# Fitting a minibinder to a DUF2384 protein

The binder covers a mostly helical surface near the N-terminus of a DUF2384 domain-containing protein from Chitinophaga barathri, where nonpolar side chains lie among charged ones. All structures and changes in binding described here come from computation, not measurement.

Target sequence: MKRKNTTEKQVLLQEFLFSPKALAGLQHLPLQKRIQFVQAGISKVHLTEIKQMLHFDYDLLSRLLLITNRSMHLKKENDLFSTSVSDRIMAILELYSFGYEVMGGHADFHEWMRQPNERILKNTPLQMIGTHPGLLAVREVLTNIRFGQL

Starting 68-residue binder, the first running best: MTFRELKEAASAGRSSEDEQLDDVYEEARKSDSDEDRLRVAAMYALLIFDDDDEALDFVSRVQDRLRR

The two are predicted to dock like this:
């Protein structure tokens, strides 16, 4: 049936989210494609790969996504997270995509995310991205690094 | 070639499909694993093509060239 072919095509194309080398392109994708990804939902197996790629531990992931460790454990590999949780995951991925480009490297950006930053009142970026306003504040700092130093 | 540069060239119509294939092939082959090469090719295809079928055809062409 053609439904399986469409789903298989989407699954193949969505694999780019799980490689740091490919993730840098995510922010350049058309908005509609990013919306479709969120609406399709992120699976548990994909979230596990994202966790590993972003160097998160489970306590941090639980706090950023507002889900319990127990809730994550109970999901099977192909179970999908809600649109709300998937939207949070996508927002974090988009921030990392931008940050990789701004910092010119994955390791440098990961370290930057862990350092206290004066422009966000000495919080670390990782402390801030658990809320939408905090995530916007971190993005603004990155934007100023990229464009404010011209 | 960065993702930004490739998207800008494709949007401006400055690249033929053969040139796009060459550019993406060269970027994908820089990865050390077949899995990462496929992921890079898929991201570039999504940047070039709005249609998922065209994107998948393009990924297949890159993959075929990587196997030569």
């Amino acid at each position: 049936m053609k439904r399986k072919n469409t789903t298989e095509k989407q699954v193949l194309l969505q694999e780019f989210l799980f490689s740091p080398k490919a993730l840098a392109g995510l922010q350049h994708l058309p908005l509609q494609k990013r919306i479709q990804f969120v609406q399709a939902g992120i699976s548990k197996v994909h979230l596990t790969e994202i966790k590993q790629m972003l160097h998160f531990d489970y306590d941090l992931l639980s706090r950023l996504l507002l889900i319990t460790n127990r809730s994550m454990h109970l999901k099977k590999e192909n179970d999908l997270f809600s649109t709300s949780v998937s939207d949070r995951i996508m927002a974090i991925l988009e921030l990392y995509s931008f940050g990789y480009e701004v910092m010119g490297g994955h390791a440098d950006f990961h370290e930057w995310m862990r350092q206290p930053n004066e422009r966000i009142l000495k919080n670390t970026p990782l402390q801030m991205i658990g809320t939408h306003p905090g995530l916007l504040a971190v993005r603004e700092v990155l934007t100023n690094i990229r464009f404010g130093q011209l | 070639m960065t993702f930004r540069e490739l998207k800008e060239a494709a949007s401006a119509g400055r690249s033929s499909e053969d040139e796009q294939l060459d550019d993406v092939y060269e970027e994908a082959r820089k990865s050390d694993s077949d899995e990462d090469r496929l992921r890079v090719a898929a991201m570039y295809a999504l940047l070039i093509f709005d249609d998922d079928d065209e994107a998948l055809d393009f990924v297949s062409r890159v993959q075929d060239r990587l196997r030569r």

Each candidate makes replacements in the running best binder and is compared with it.

## 1. Positions 52 and 55

True or false: would Asp52 to Lys with Ala55 to Met boost predicted affinity?

False; it drops sharply. In helix 4, Asp52 forms a salt bridge with target Lys33, while Ala55 grazes target Leu13. Lysine may turn that attraction into repulsion, but the candidate has no reliable pose to confirm this.

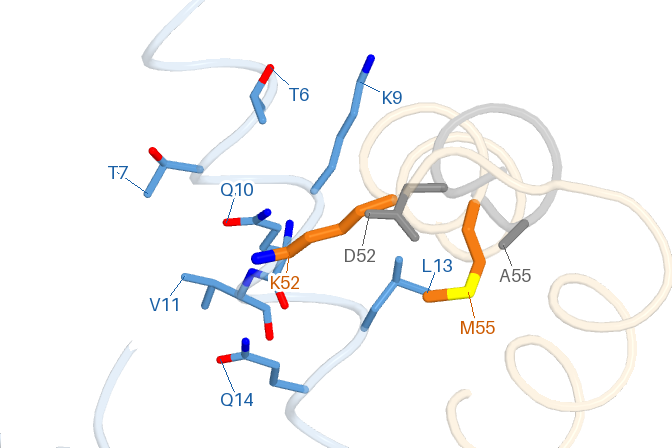
Asp52 to Lys and Ala55 to Met, overlaid on the earlier pose near target Gln10 and Leu13, with old side chains gray, new ones orange and target residues blue. These views use one predicted model apiece and draw its polar contacts as dashes; the description keeps to bonds found in a majority of the models.

## 2. Positions 50 and 56

Does the candidate with Asp50 to Gln and Leu56 to Val lose predicted affinity?

Yes, affinity is lost. The backbone of loop residue Asp50 hydrogen-bonds to target Lys33, and Leu56 rests against target Lys9, Leu12 and Leu13. Valine may be too short for that patch, though its placement is uncertain.

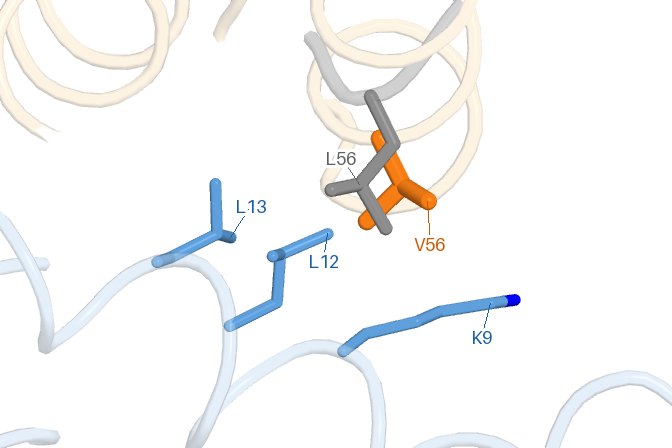
Leu56 to Val, with target Lys9, Leu12 and Leu13.

## 3. Positions 3 and 50

Does Phe3 to Asn with Asp50 to Ser damage predicted binding?

It does; binding suffers. Phe3, in helix 1, covers target Ala24 and Gly25, whose small size leaves room for a ring. Asparagine probably covers them poorly, but the pose is doubtful and the loop replacement may contribute.

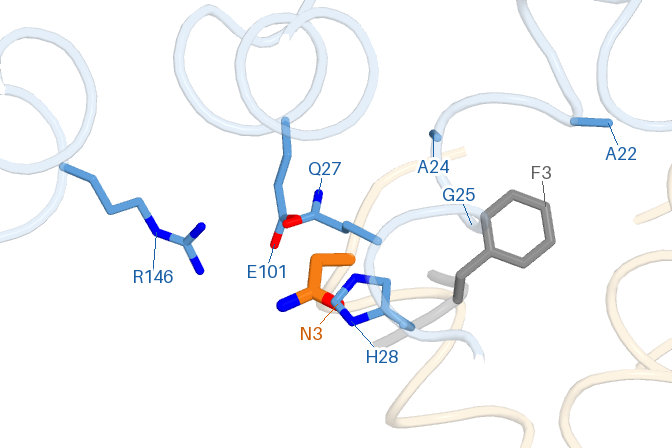
Phe3 to Asn, overlaid on the earlier pose near target Ala24 and Gly25.

## 4. Position 3

True or false: would Phe3 to Lys raise predicted affinity?

False; affinity goes down. No dependable pose emerges, but this lone replacement suggests that a flexible, charged chain cannot stand in for a ring over target Ala24 and Gly25.

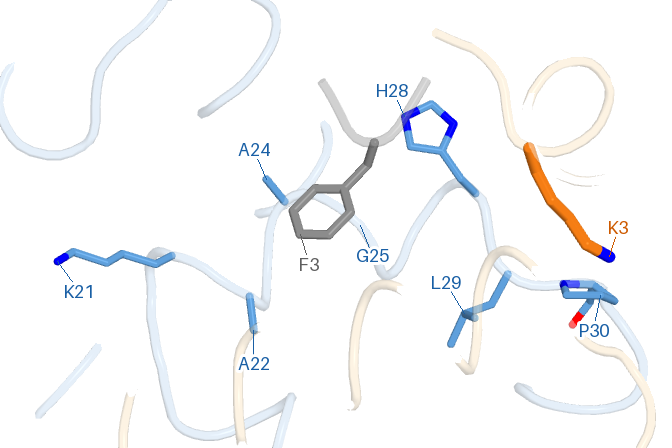
Phe3 to Lys, overlaid on the earlier pose near target Ala24, Gly25 and His28.

## 5. Positions 46 and 56

Is predicted affinity lost with Leu46 to Ile and Leu56 to Phe?

Yes, it falls. Leu46, in helix 3, meets target Leu13, Phe16 and Lys33, and Leu56 shares target Leu13. Both replacements remain nonpolar, so shape may matter, although the new contacts cannot be established.

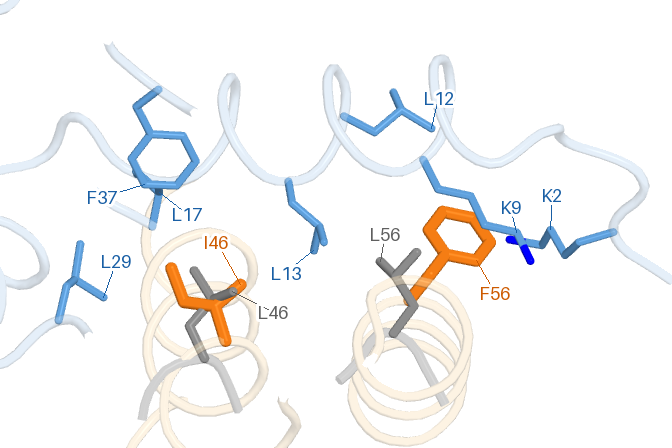
Leu46 to Ile and Leu56 to Phe, with target Leu12, Leu13 and Leu29.

## 6. Positions 4 and 55

Is Arg4 to His with Ala55 to Phe expected to harm binding?

It is; binding weakens. Arg4 lies against target His28 and pairs with target Glu101. Histidine would probably give up that salt bridge, and phenylalanine might crowd its surroundings, but the pose is too uncertain to tell.

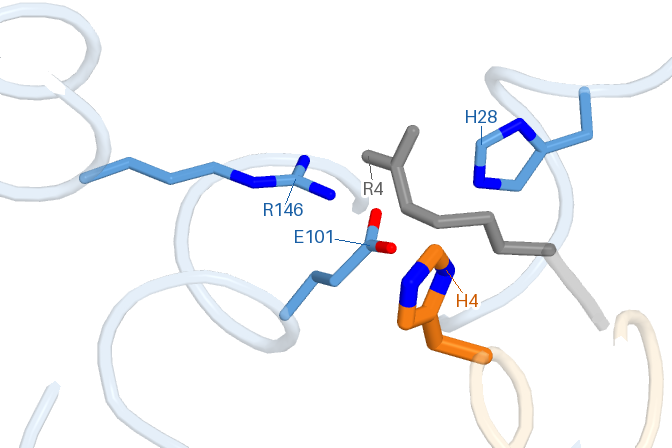
Arg4 to His, with target His28, Glu101 and Arg146.

## 7. Positions 39 and 47

True or false: would Arg39 to Asn with Leu47 to Ile boost predicted affinity?

True, affinity rises greatly. In helix 3, Arg39 forms salt bridges with target Glu15 and Glu49 and hydrogen-bonds to the backbone of target Phe18. Asn39 gives these up while still touching target Phe16 and Ser19. Ile47 keeps leucine's contacts with target His28 and Leu29 and adds Gly25.

A closer fit may outweigh exposed salt bridges, which compete with water, though neither replacement can be credited alone. This candidate becomes the running best.

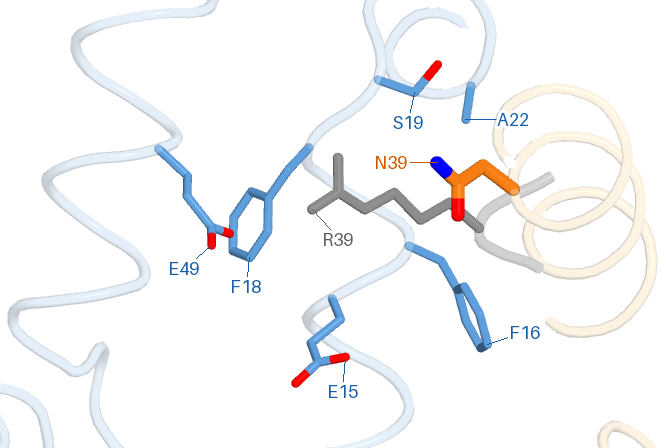
Arg39 to Asn, with target Glu15, Phe16, Ser19 and Glu49.

## 8. Positions 4 and 32

Does the candidate with Arg4 to Tyr and Asp32 to Ser lose predicted affinity?

Yes, affinity is lost. Tyr4 still touches target His28 but lacks arginine's salt bridge to target Glu101. In the loop, Ser32 loses aspartate's faint contact with target Lys21. Either loss could contribute.

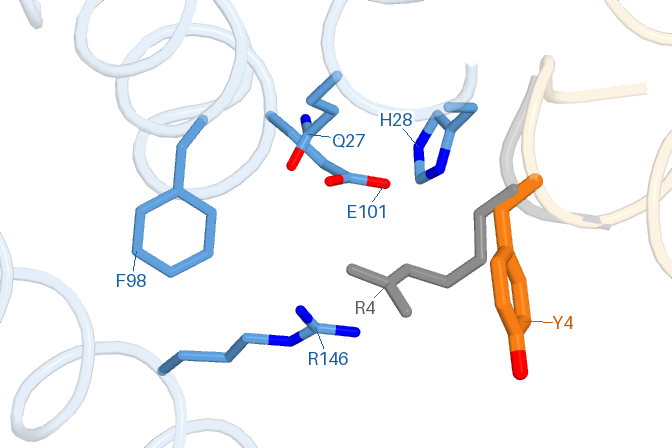
Arg4 to Tyr, with target His28, Glu101 and Arg146.

## 9. Position 3

Does Phe3 to Tyr damage predicted binding?

It doesn't; binding improves. The ring still covers target Ala24 and Gly25, now reaches His28, and gains a hydrogen bond to the backbone of target Lys21. The added hydroxyl plausibly anchors the ring while preserving its flat packing surface. Tyr3 joins the running best.

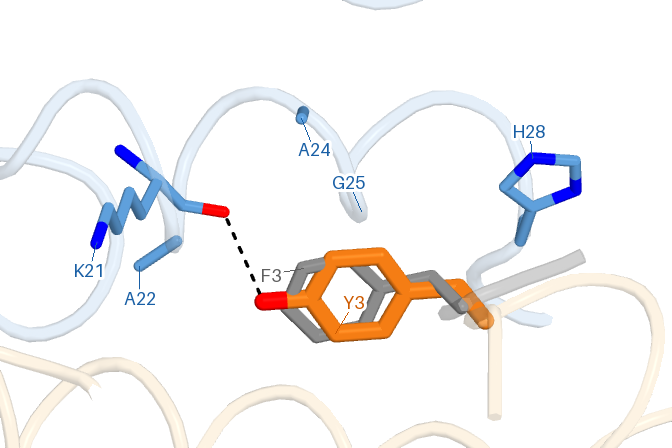
Phe3 to Tyr, with target Lys21, Ala24, Gly25 and His28.

## 10. Positions 4 and 7

True or false: would Arg4 to Leu with Lys7 to Glu strengthen predicted binding?

False; it weakens severely. Both helix 1 positions still touch target His28. Lys7 hydrogen-bonds to that residue's backbone, whereas Glu7 bonds to its side chain. Losing the backbone anchor may matter, as may the shift toward negative charge.

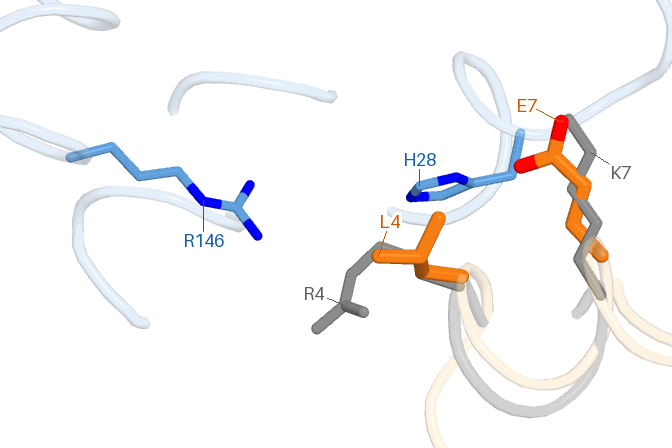
Arg4 to Leu and Lys7 to Glu, with target His28 and Arg146.

## 11. Positions 39 and 47

Is predicted affinity lost with Asn39 to Arg and Ile47 to Leu?

Yes, by a wide margin. Restored Arg39 regains its salt bridge with target Glu49 but lacks asparagine's hydrogen bond to target Ser19. Leu47 no longer reaches target Gly25, and binder Tyr3 loses target His28. The reversal supports Asn39 and Ile47 as a pair.

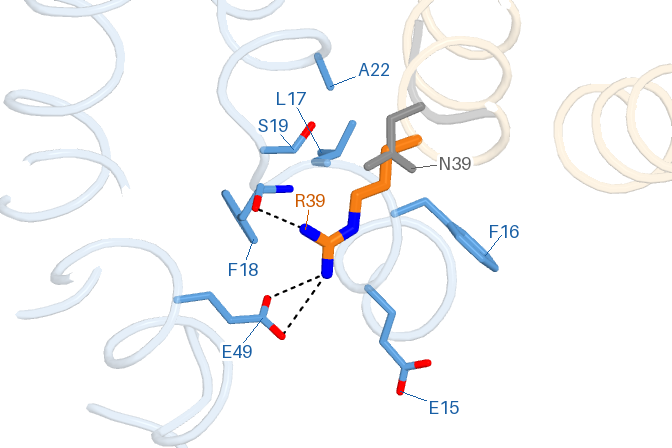
Asn39 to Arg, with target Phe16, Phe18, Ser19 and Glu49.

## 12. Position 46

Is Leu46 to Met expected to harm binding?

It isn't; binding is about level. Leu46 now only skims target Phe16, Leu29, Pro30 and Lys33, while Met46 settles against Phe16. One flexible nonpolar chain seems about as suitable as the other, and the running best keeps leucine.

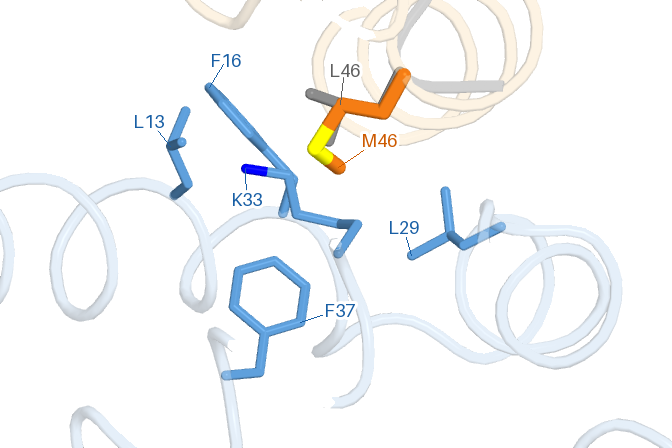
Leu46 to Met, with target Phe16, Leu29 and Lys33.

## 13. Positions 4 and 36

True or false: would Arg4 to Ala with Asp36 to Glu boost predicted affinity?

True, affinity goes up. Ala4 hardly reaches target His28 but removes a positive charge near target Arg146. In helix 3, Asp36 hydrogen-bonds to target Ser19; the longer Glu36 lies against Ser19 and Lys21 and bonds to the latter's backbone.

Extra reach may help. Relieved repulsion is less convincing, since earlier candidates lacking Arg4 fare worse, albeit with other replacements. Both changes enter the running best.

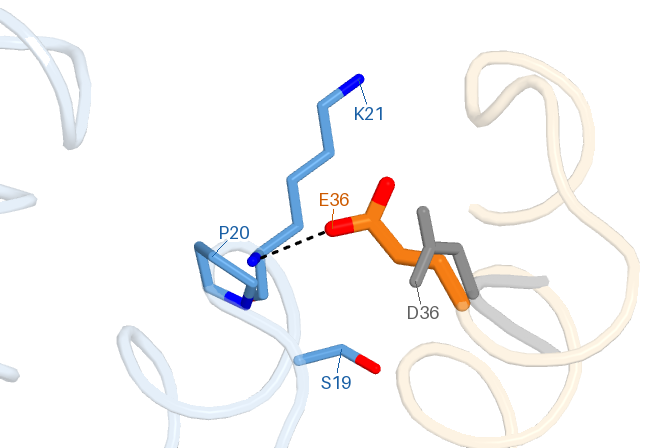
Asp36 to Glu, with target Ser19, Pro20 and Lys21.

## 14. Positions 46 and 51

Does the candidate with Leu46 to Gly and Asp51 to Asn lose predicted affinity?

Yes, heavily, and its pose is unreliable. Leu46 only brushes target Phe16, Leu29 and Pro30, and loop residue Asp51 has no lasting target contact, so contacts explain little. Glycine may destabilize helix 3.

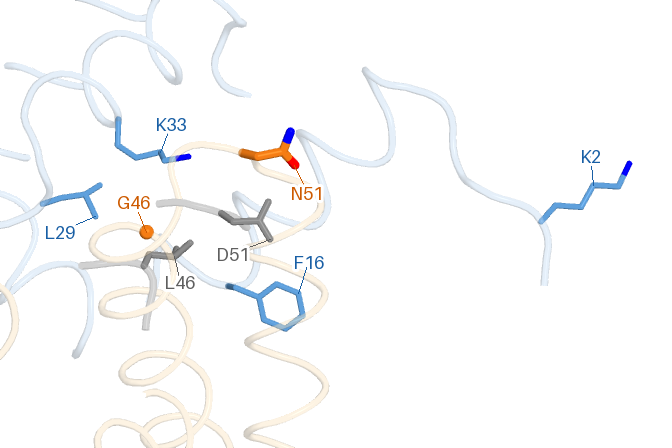
Leu46 to Gly and Asp51 to Asn, with target Phe16, Leu29 and Lys33.

## 15. Positions 46 and 47

Does Leu46 to Phe with Ile47 to Val damage predicted binding?

It does; binding suffers. Phe46 makes fuller contact than leucine, against target Leu13 and Phe16, and Val47 retains target His28 and Leu29. However, binder Glu36 loses its bond to target Lys21, and binder Val40 leaves target Ala22, suggesting that helix 3 shifts.

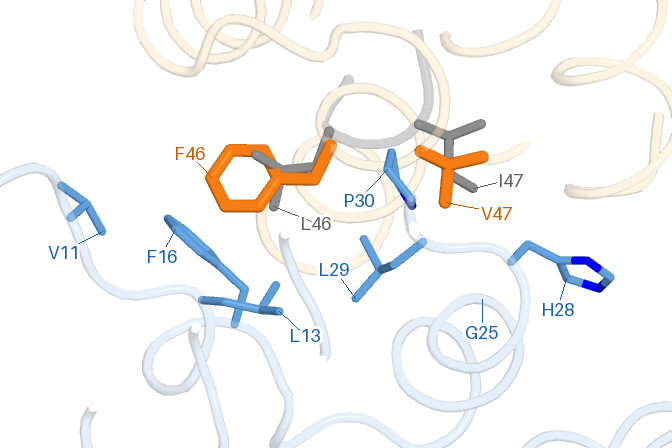
Leu46 to Phe and Ile47 to Val, with target Leu13, Phe16, His28 and Leu29.

## 16. Positions 40 and 42

True or false: would Val40 to Thr with Ala42 to Leu raise predicted affinity?

False; it falls steeply. Val40 sits against target Lys21 and Ala22, while polar Thr40 finds no stable contact. Leu42, like alanine, meets target Phe16, but its bulk may displace helix 3. Binder Tyr3 and Glu36 both lose their bonds to the backbone of target Lys21.

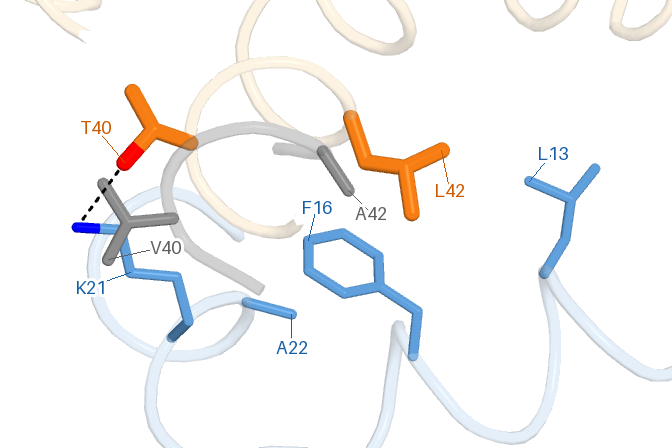
Val40 to Thr and Ala42 to Leu, with target Phe16, Lys21 and Ala22.

## What this target wants

The best design overall is candidate 13, carrying Tyr3, Ala4, Glu36, Asn39 and Ile47. It has a confidently modelled interface and is predicted to bind far better than the starting binder.

Final sequence: MTYAELKEAASAGRSSEDEQLDDVYEEARKSDSDEERLNVAAMYALIIFDDDDEALDFVSRVQDRLRR

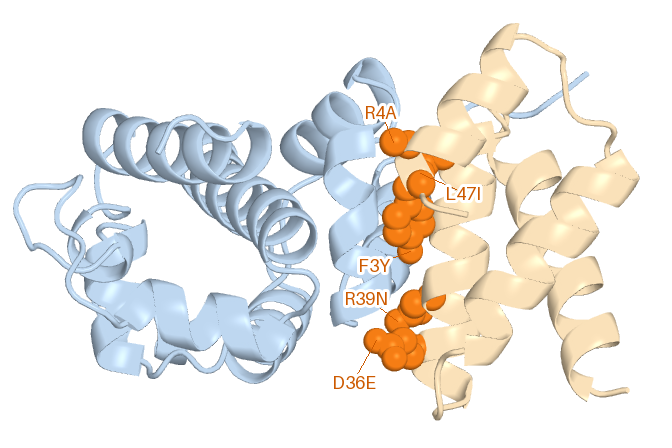
The final complex, with the target pale blue, the binder pale orange and side chains that differ from the start as orange spheres.

The predictions favor a nonpolar center: binder Val40, Ala42, Met43, Ile47 and Leu56 cover the target surface around Leu13, Phe16, Ala22 and Leu29. Binder position 46 accepts leucine or methionine, and position 3 prefers an aromatic ring, with tyrosine the best tried.

Around this center, they favor hydrogen bonds from binder Tyr3 and Glu36 to the backbone of target Lys21, from binder Lys7 to the backbone of target His28, and from compact binder Asn39 to target Ser19. Acidic binder residues 52 and 53 complement target Lys33 and Lys9.

The predictions discourage losing the binder's ring at 3. With less certainty, because the replacements come in pairs, they also argue against charge reversal at 7 or 52, arginine at 39, a polar residue at 40, bulk at 42 and glycine at 46. Additional salt bridges or larger side chains do not by themselves promise better predicted binding.